Researcher: The target is a DUF4258 domain-containing protein from the unclassified Parcubacteria group.

Target sequence: MLRIVFSSHALYQMRERNIPRRLVIATLNYPDRTAAQSNQRVRAVKLFKRNKKKYLIVTIYEERANVQKVITVFITSKIKKFLNSL

Starting minibinder: SELERRARRVAERVFKRLAPEVARRARRRGLRLTGVAVVAYPSSDGRSLVFVAYFPPSRGRPIRVRIEVPRRIAADPRALRRVLLREGKRRLFG

Modelled complex:
Amino acid sequence: MLRIVFSSHALYQMRERNIPRRLVIATLNYPDRTAAQSNQRVRAVKLFKRNKKKYLIVTIYEERANVQKVITVFITSKIKKFLNSL
Amino acid sequence: SELERRARRVAERVFKRLAPEVARRARRRGLRLTGVAVVAYPSSDGRSLVFVAYFPPSRGRPIRVRIEVPRRIAADPRALRRVLLREGKRRLFG
């Protein structure tokens, strides 16, 4: 069982960008792409549609034991960049 | 650190070697693997390195394998590869 927690930086980004917690959790649990960002950080990316527009939620989290700590969350329309650059 | 970076690269090679069989098993369930991602970090007491491999399928949750290896073994690439292959097979296919 994995527990998901959010850093203060991630919570700030979610509020600033109006990204619901449920979409971040969906990105972690059902990503379209997963890749290592660094030794202990994972980038999980998921495609969403809002108001007939496509966008990605990009989540960077740290894996430790059975905890996934969300460090960074942002939204982008640069779909090819983040799905193909991994 | 450099040890963690080198150890992660060894682990990447090991789990990429195991990925074809993971992919074969996923295909029996109608899924395709989209890659493999590996992280490595020290245990809380610093005596081990923890390796976590993710095998993300075309849909659904990534298959996740966690293996903790004593630091002295993780520092030896050949020993690390042997341990990760053995433990990886056991956890993925056992």
């Amino acid at each position: 069982m994995l527990r998901i927690v959010f850093s203060s930086h991630a919570l700030y980004q979610m509020r600033e960008r109006n990204i619901p917690r449920r979409l971040v959790i969906a990105t972690l649990n059902y990503p379209d792409r997963t890749a290592a960002q660094s030794n202990q950080r994972v980038r999980a990316v998921k495609l969403f549609k809002r108001n007939k527009k496509k966008y990605l939620i990009v989540t960077i989290y740290e894996e430790r034991a059975n905890v996934q700590k969300v460090i960074t969350v942002f939204i982008t329309s640069k779909i090819k960049k983040f799905l193909n650059s991994l | 650190s450099e040890l963690e970076r080198r150890a992660r690269r060894v682990a990447e090679r090991v789990f990429k070697r195991l990925a074809p069989e993971v992919a074969r098993r996923a295909r029996r369930r109608g899924l395709r693997l989209t890659g493999v991602a590996v992280v490595a970090y020290p245990s809380s007491d610093g005596r081990s390195l923890v390796f976590v491999a993710y095998f993300p399928p075309s849909r659904g949750r990534p298959i996740r394998v966690r293996i903790e290896v004593p630091r002295r073994i993780a520092a030896d690439p050949r020993a690390l590869r042997r341990v990760l292959l053995r433990e990886g097979k056991r956890r993925l296919f056992g």

Modeller: Every structure and effect here is predicted; none rests on binding measurements.

Researcher: Is the binder's E to K at position 4 expected to keep, gain or lose binding?

Modeller: Likely to keep it. Either side chain, on the first helix, only grazes target N39, so charge seems unimportant here. The starting design remains the incumbent.

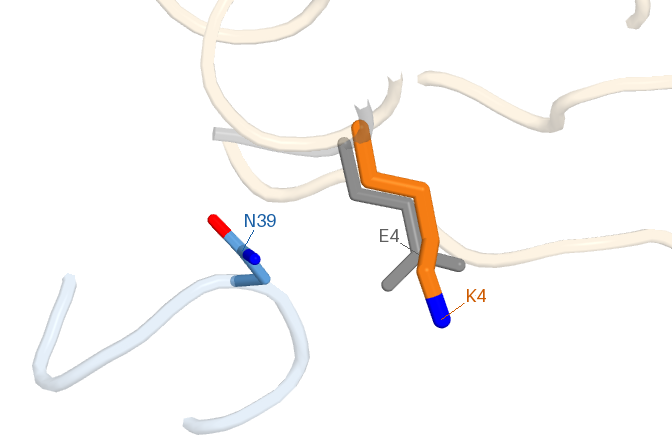
E to K at position 4 near target N39, with the old side chain gray, the new orange and target residues blue. In every panel, a dashed line is a polar contact in that particular model; a bond that most other predictions lack is treated as absent in the text.

Researcher: Is R to Q at position 64 a gain or a loss?

Modeller: A predicted loss, so it is dropped. On the binder's third strand, arginine lies against target L2 and forms a salt bridge with target E63. Neutral glutamine cannot make that bridge, which may be why the variant has no reliable placement.

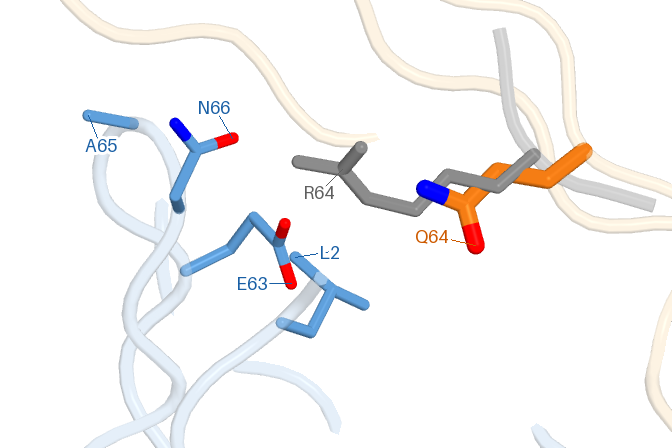
R to Q at position 64, with target L2 and E63.

Researcher: Tag V to L at position 36 plus V to I at position 39: better, worse or tie.

Modeller: Better, as modelled, and the new incumbent. On the first strand, leucine brushes target T34, where valine had no stable contact. Isoleucine keeps target N39 and Q40 and trades E63 for V42, a plausible hydrophobic match. Neither substitution can be credited alone.

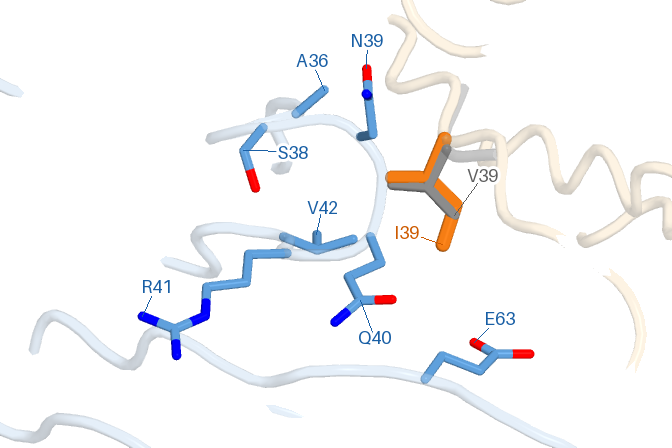
V to I at position 39, with target N39, Q40, V42 and E63.

Researcher: What is expected of F to L at position 15 with G to D at position 35?

Modeller: Likely to lose binding; the incumbent stays. Helical position 15 makes no lasting target contact either way. Aspartate, on the first strand, skims target R33, T34 and L86, while binder T34 loses its hydrogen bond to the target D32 backbone. Either substitution could be responsible.

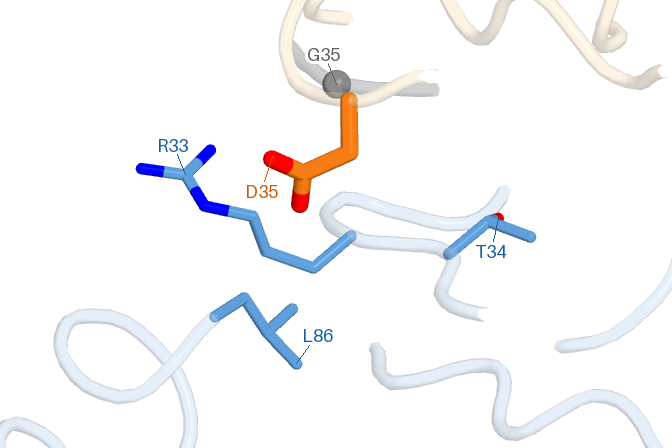
G to D at position 35, with target R33, T34 and L86.

Researcher: Gain or loss for A to M at position 37 with P to W at position 62?

Modeller: A large predicted loss, so both are discarded. The first-strand alanine sits against target T34 and A35, and the loop proline against target P31. The variant cannot be placed confidently, perhaps because these spots lack room for bulk.

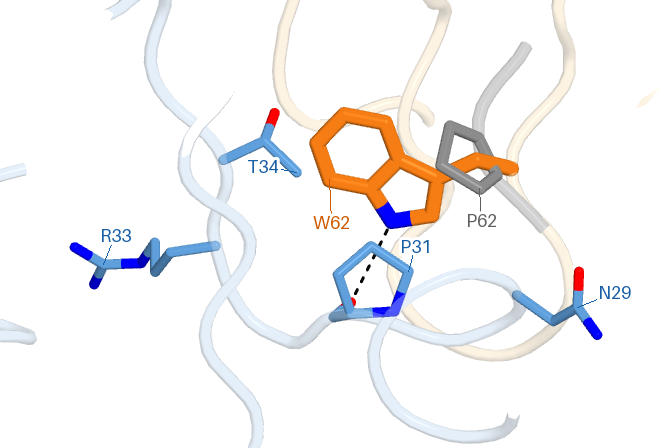
P to W at position 62, with target P31 and T34.

Researcher: How would you tag R to V at position 5?

Modeller: A predicted tie, leaving the incumbent in place. Both residues merely brush target N39 from the helix, and contacts gained by binder V52 and Y54 bring no evident benefit.

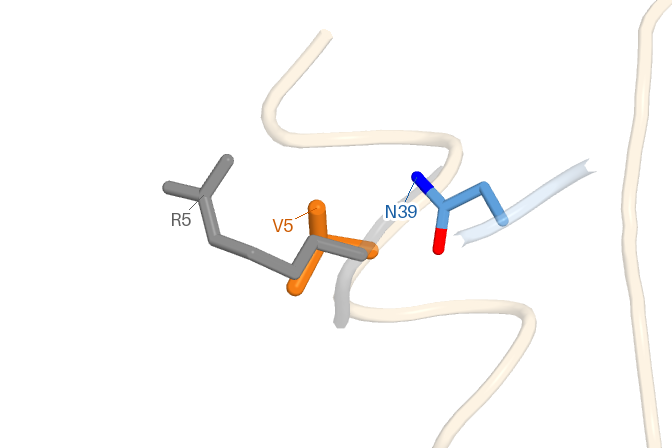
R to V at position 5, with target N39.

Researcher: Does P to G at position 56 keep, gain or lose binding?

Modeller: Likely to keep it; the incumbent stands. Glycine gives up proline's second-strand contact with target T34. New contacts may compensate: binder V52 meets target E63, and binder R64 hydrogen-bonds to the target A65 backbone.

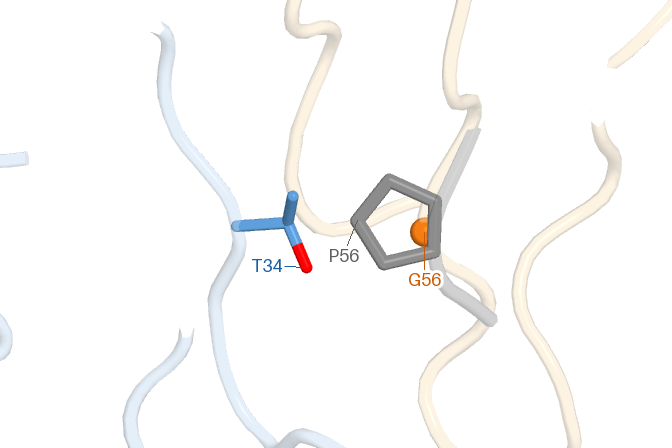
P to G at position 56, with target T34.

Researcher: Is P to V at position 56 a gain or a loss?

Modeller: A predicted gain, and it becomes the incumbent. Valine retains the contact with target T34, while binder V52 reaches target E63 and binder Y54 hydrogen-bonds to target Q68. Valine suits a strand better than proline or glycine, which may explain it.

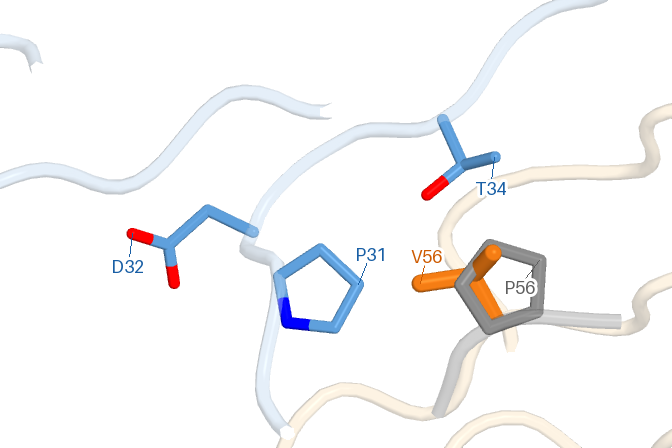
P to V at position 56, with target P31, D32 and T34.

Researcher: Better, worse or tie for T to R at position 34?

Modeller: A tie in the predictions, so threonine stays. Its first-strand hydrogen bond to the target D32 backbone gives way to arginine resting against target R33, apparently an even trade.

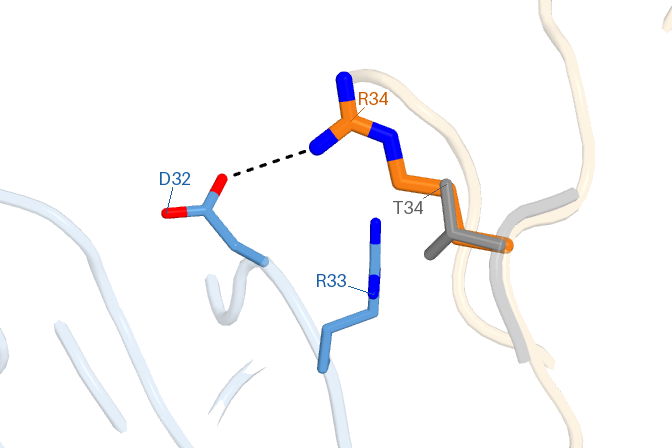
T to R at position 34, with target D32 and R33.

Researcher: What is the expectation for G to S at position 35?

Modeller: Likely to gain binding, and it is carried forward. Where glycine had no stable contact, serine meets target R33 and L86 and hydrogen-bonds to the target T34 backbone. Binder T34 adds a backbone hydrogen bond to target R33. A small, neutral hydroxyl group seems to help seat this strand.

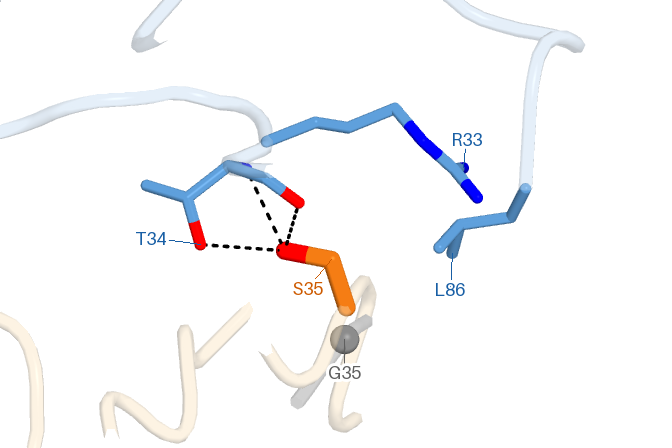
G to S at position 35, with target R33, T34 and L86.

Researcher: Gain or loss for A to V at position 37 with A to L at position 40?

Modeller: A large predicted loss; both alanines stay. Valine adds target A36 and V42 to alanine's contacts, and leucine preserves the backbone pairing with target N39. But binder S35 loses target R33, and binder Y54 loses packing against target V42 and Y61. Extra bulk may disturb the strand's fit.

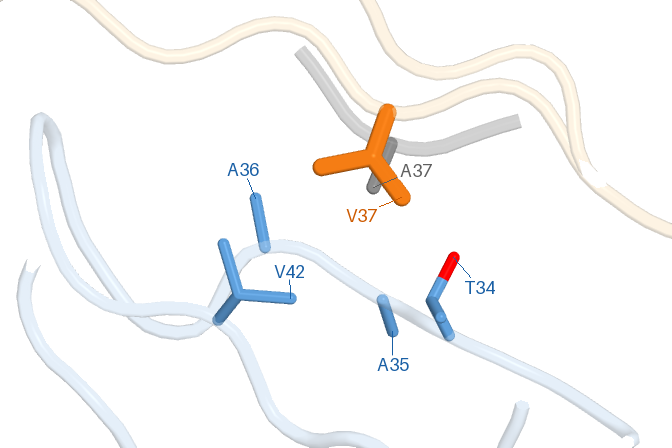
A to V at position 37, with target T34, A35, A36 and V42.

Researcher: Tag T to W at position 34 with Y to N at position 41.

Modeller: Far worse, as modelled, and not kept. Tryptophan touches target R33 but forfeits both of threonine's hydrogen bonds. The first-strand tyrosine covers target Q40, E63 and R64; asparagine lies against only Q40 and bonds to the E63 backbone. Losing the ring's broad surface plausibly contributes.

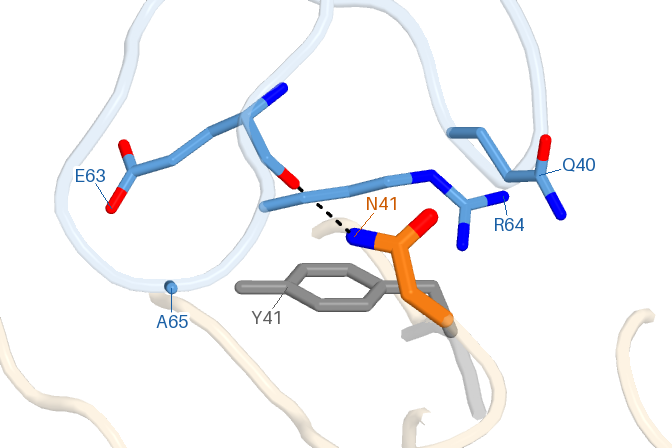
Y to N at position 41, with target Q40, E63 and R64.

Researcher: Does E to F at position 4 with Y to R at position 41 keep, gain or lose binding?

Modeller: Likely to lose a great deal; the incumbent holds. Position 4 still just grazes target N39. Arginine keeps tyrosine's packing partners, shifting its hydrogen bond from the backbone of target A65 to that of E63. These contacts don't explain so large a drop.

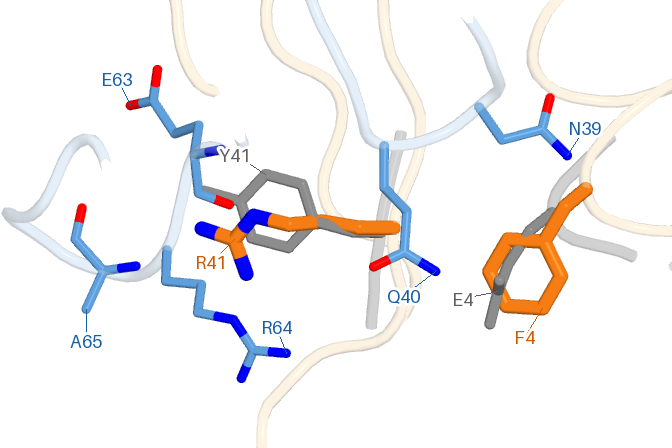
Y to R at position 41 and E to F at position 4, with target N39, Q40, E63 and R64.

Researcher: And E to P at position 4 with Y to I at position 54?

Modeller: A predicted gain, giving a new incumbent. Proline stays peripheral, near target N39. On the second strand, isoleucine keeps target V42 but sheds tyrosine's hydrogen bonds to target Y61 and E63. A compact hydrophobe may suit V42, but the contacts don't account for the gain, and either substitution could matter.

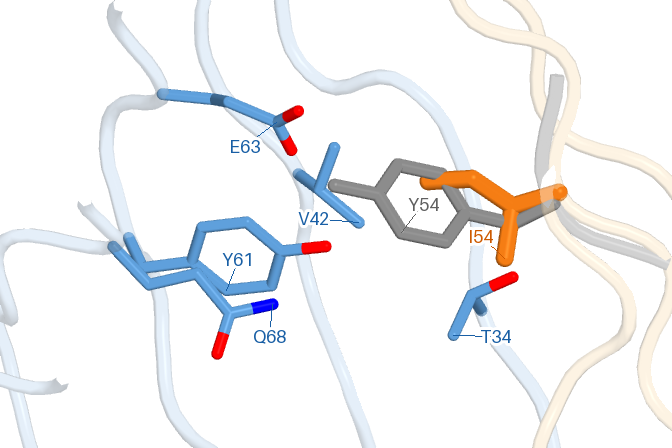
Y to I at position 54, with target V42, Y61 and E63.

Researcher: Your tag for R to F at position 8 with V to S at position 52?

Modeller: Worse, by prediction, so neither is adopted. Helical R8 hydrogen-bonds to target N39, which phenylalanine only skims. Serine, on the second strand, gains a hydrogen bond to target E63, but binder R64 loses its salt bridge there.

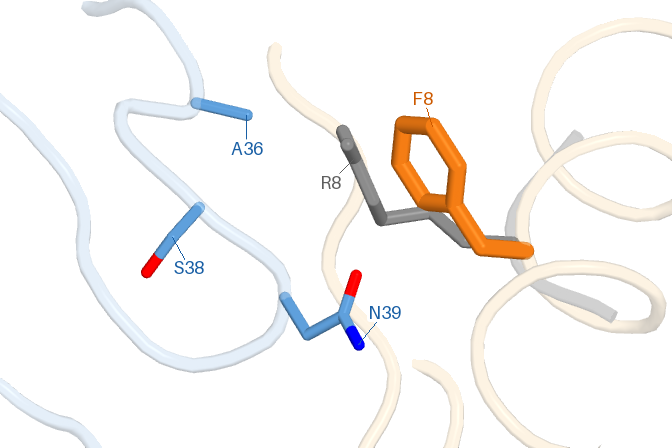
R to F at position 8, with target A36, S38 and N39.

Researcher: What is expected of Y to R at position 41 with R to L at position 61?

Modeller: Likely a heavy loss of binding; the incumbent stays. Arginine at 41 swaps packing against target E63 for a bond to its backbone. In the loop, leucine meets target M1 and Y30 but loses arginine's hydrogen bond to Y30. The recurring drop with tyrosine replaced suggests the ring matters, though no step isolates it.

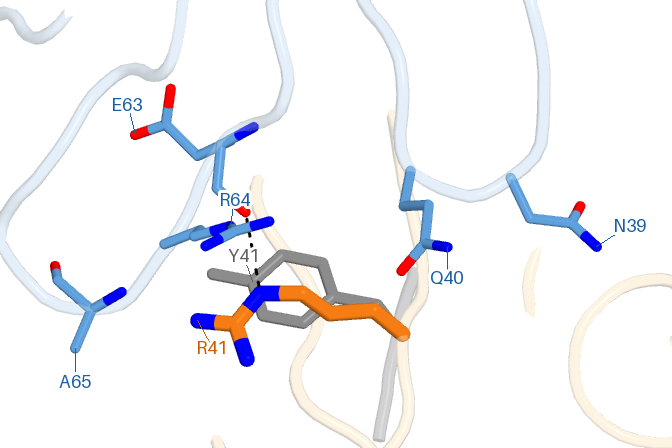
Y to R at position 41, with target Q40, E63 and R64.

Researcher: Gain or loss for I to E at position 39 with R to E at position 61?

Modeller: A large predicted loss, with no dependable pose, so both are rejected. Isoleucine nestles among target N39, Q40, V42 and E63, and arginine engages target Y30. Burying a negative charge near target E63 could be costly, as could the loop's charge reversal.

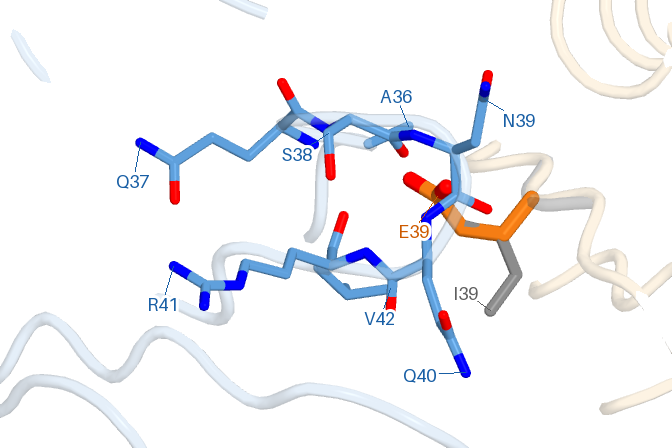
I to E at position 39, laid onto the earlier design's pose, with target N39, Q40 and V42.

Researcher: Better, worse or tie for R to Y at position 8?

Modeller: Worse, as modelled; arginine stays. Tyrosine only brushes target A36 and N39, losing the hydrogen bond to N39, and binder I54 parts from target V42. Like phenylalanine, it seems a poor stand-in for a long, flexible donor.

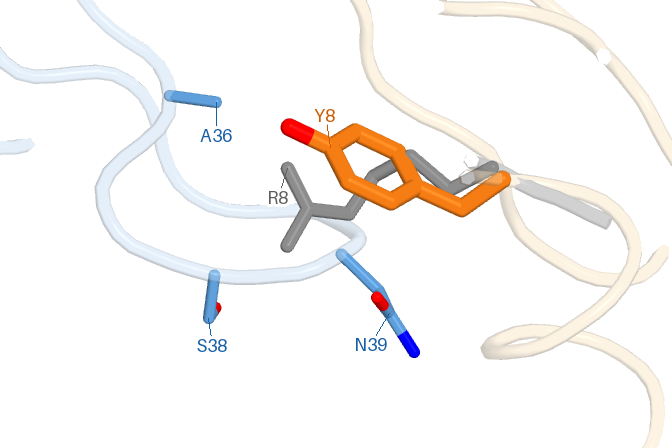
R to Y at position 8, with target A36, S38 and N39.

Researcher: Which design is best overall?

Modeller: The incumbent carrying P4, S35, L36, I39, I54 and V56. Its interface is confidently modelled, and it is predicted to bind far better than the start.

Final sequence: SELPRRARRVAERVFKRLAPEVARRARRRGLRLTSLAVIAYPSSDGRSLVFVAIFVPSRGRPIRVRIEVPRRIAADPRALRRVLLREGKRRLFG

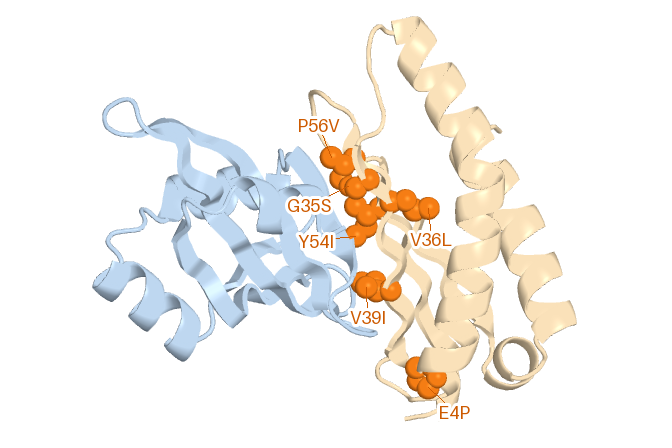
The final complex, with the target pale blue, the binder pale orange and side chains differing from the start as orange spheres.

Researcher: What does this target want from a binder?

Modeller: The predictions favor a strand lying along target residues 32 to 40, with binder S35 hydrogen-bonding to target T34 and binder A40 pairing with the target N39 backbone. They favor branched hydrophobes at binder 39 and 54 against target V42, and valine at 56 against target P31 through T34. Binder R8 serves target N39, and binder R64 serves target E63, while positions 4 and 5 seem tolerant.

From paired substitutions, and so less surely, they favor keeping binder Y41 over target Q40, E63 and R64, and binder R61 at target Y30. They disfavor aromatics at binder 8, losing the charge at 64 and, tentatively, bulk at 37, 40 or 62 and acids at 35, 39 or 61.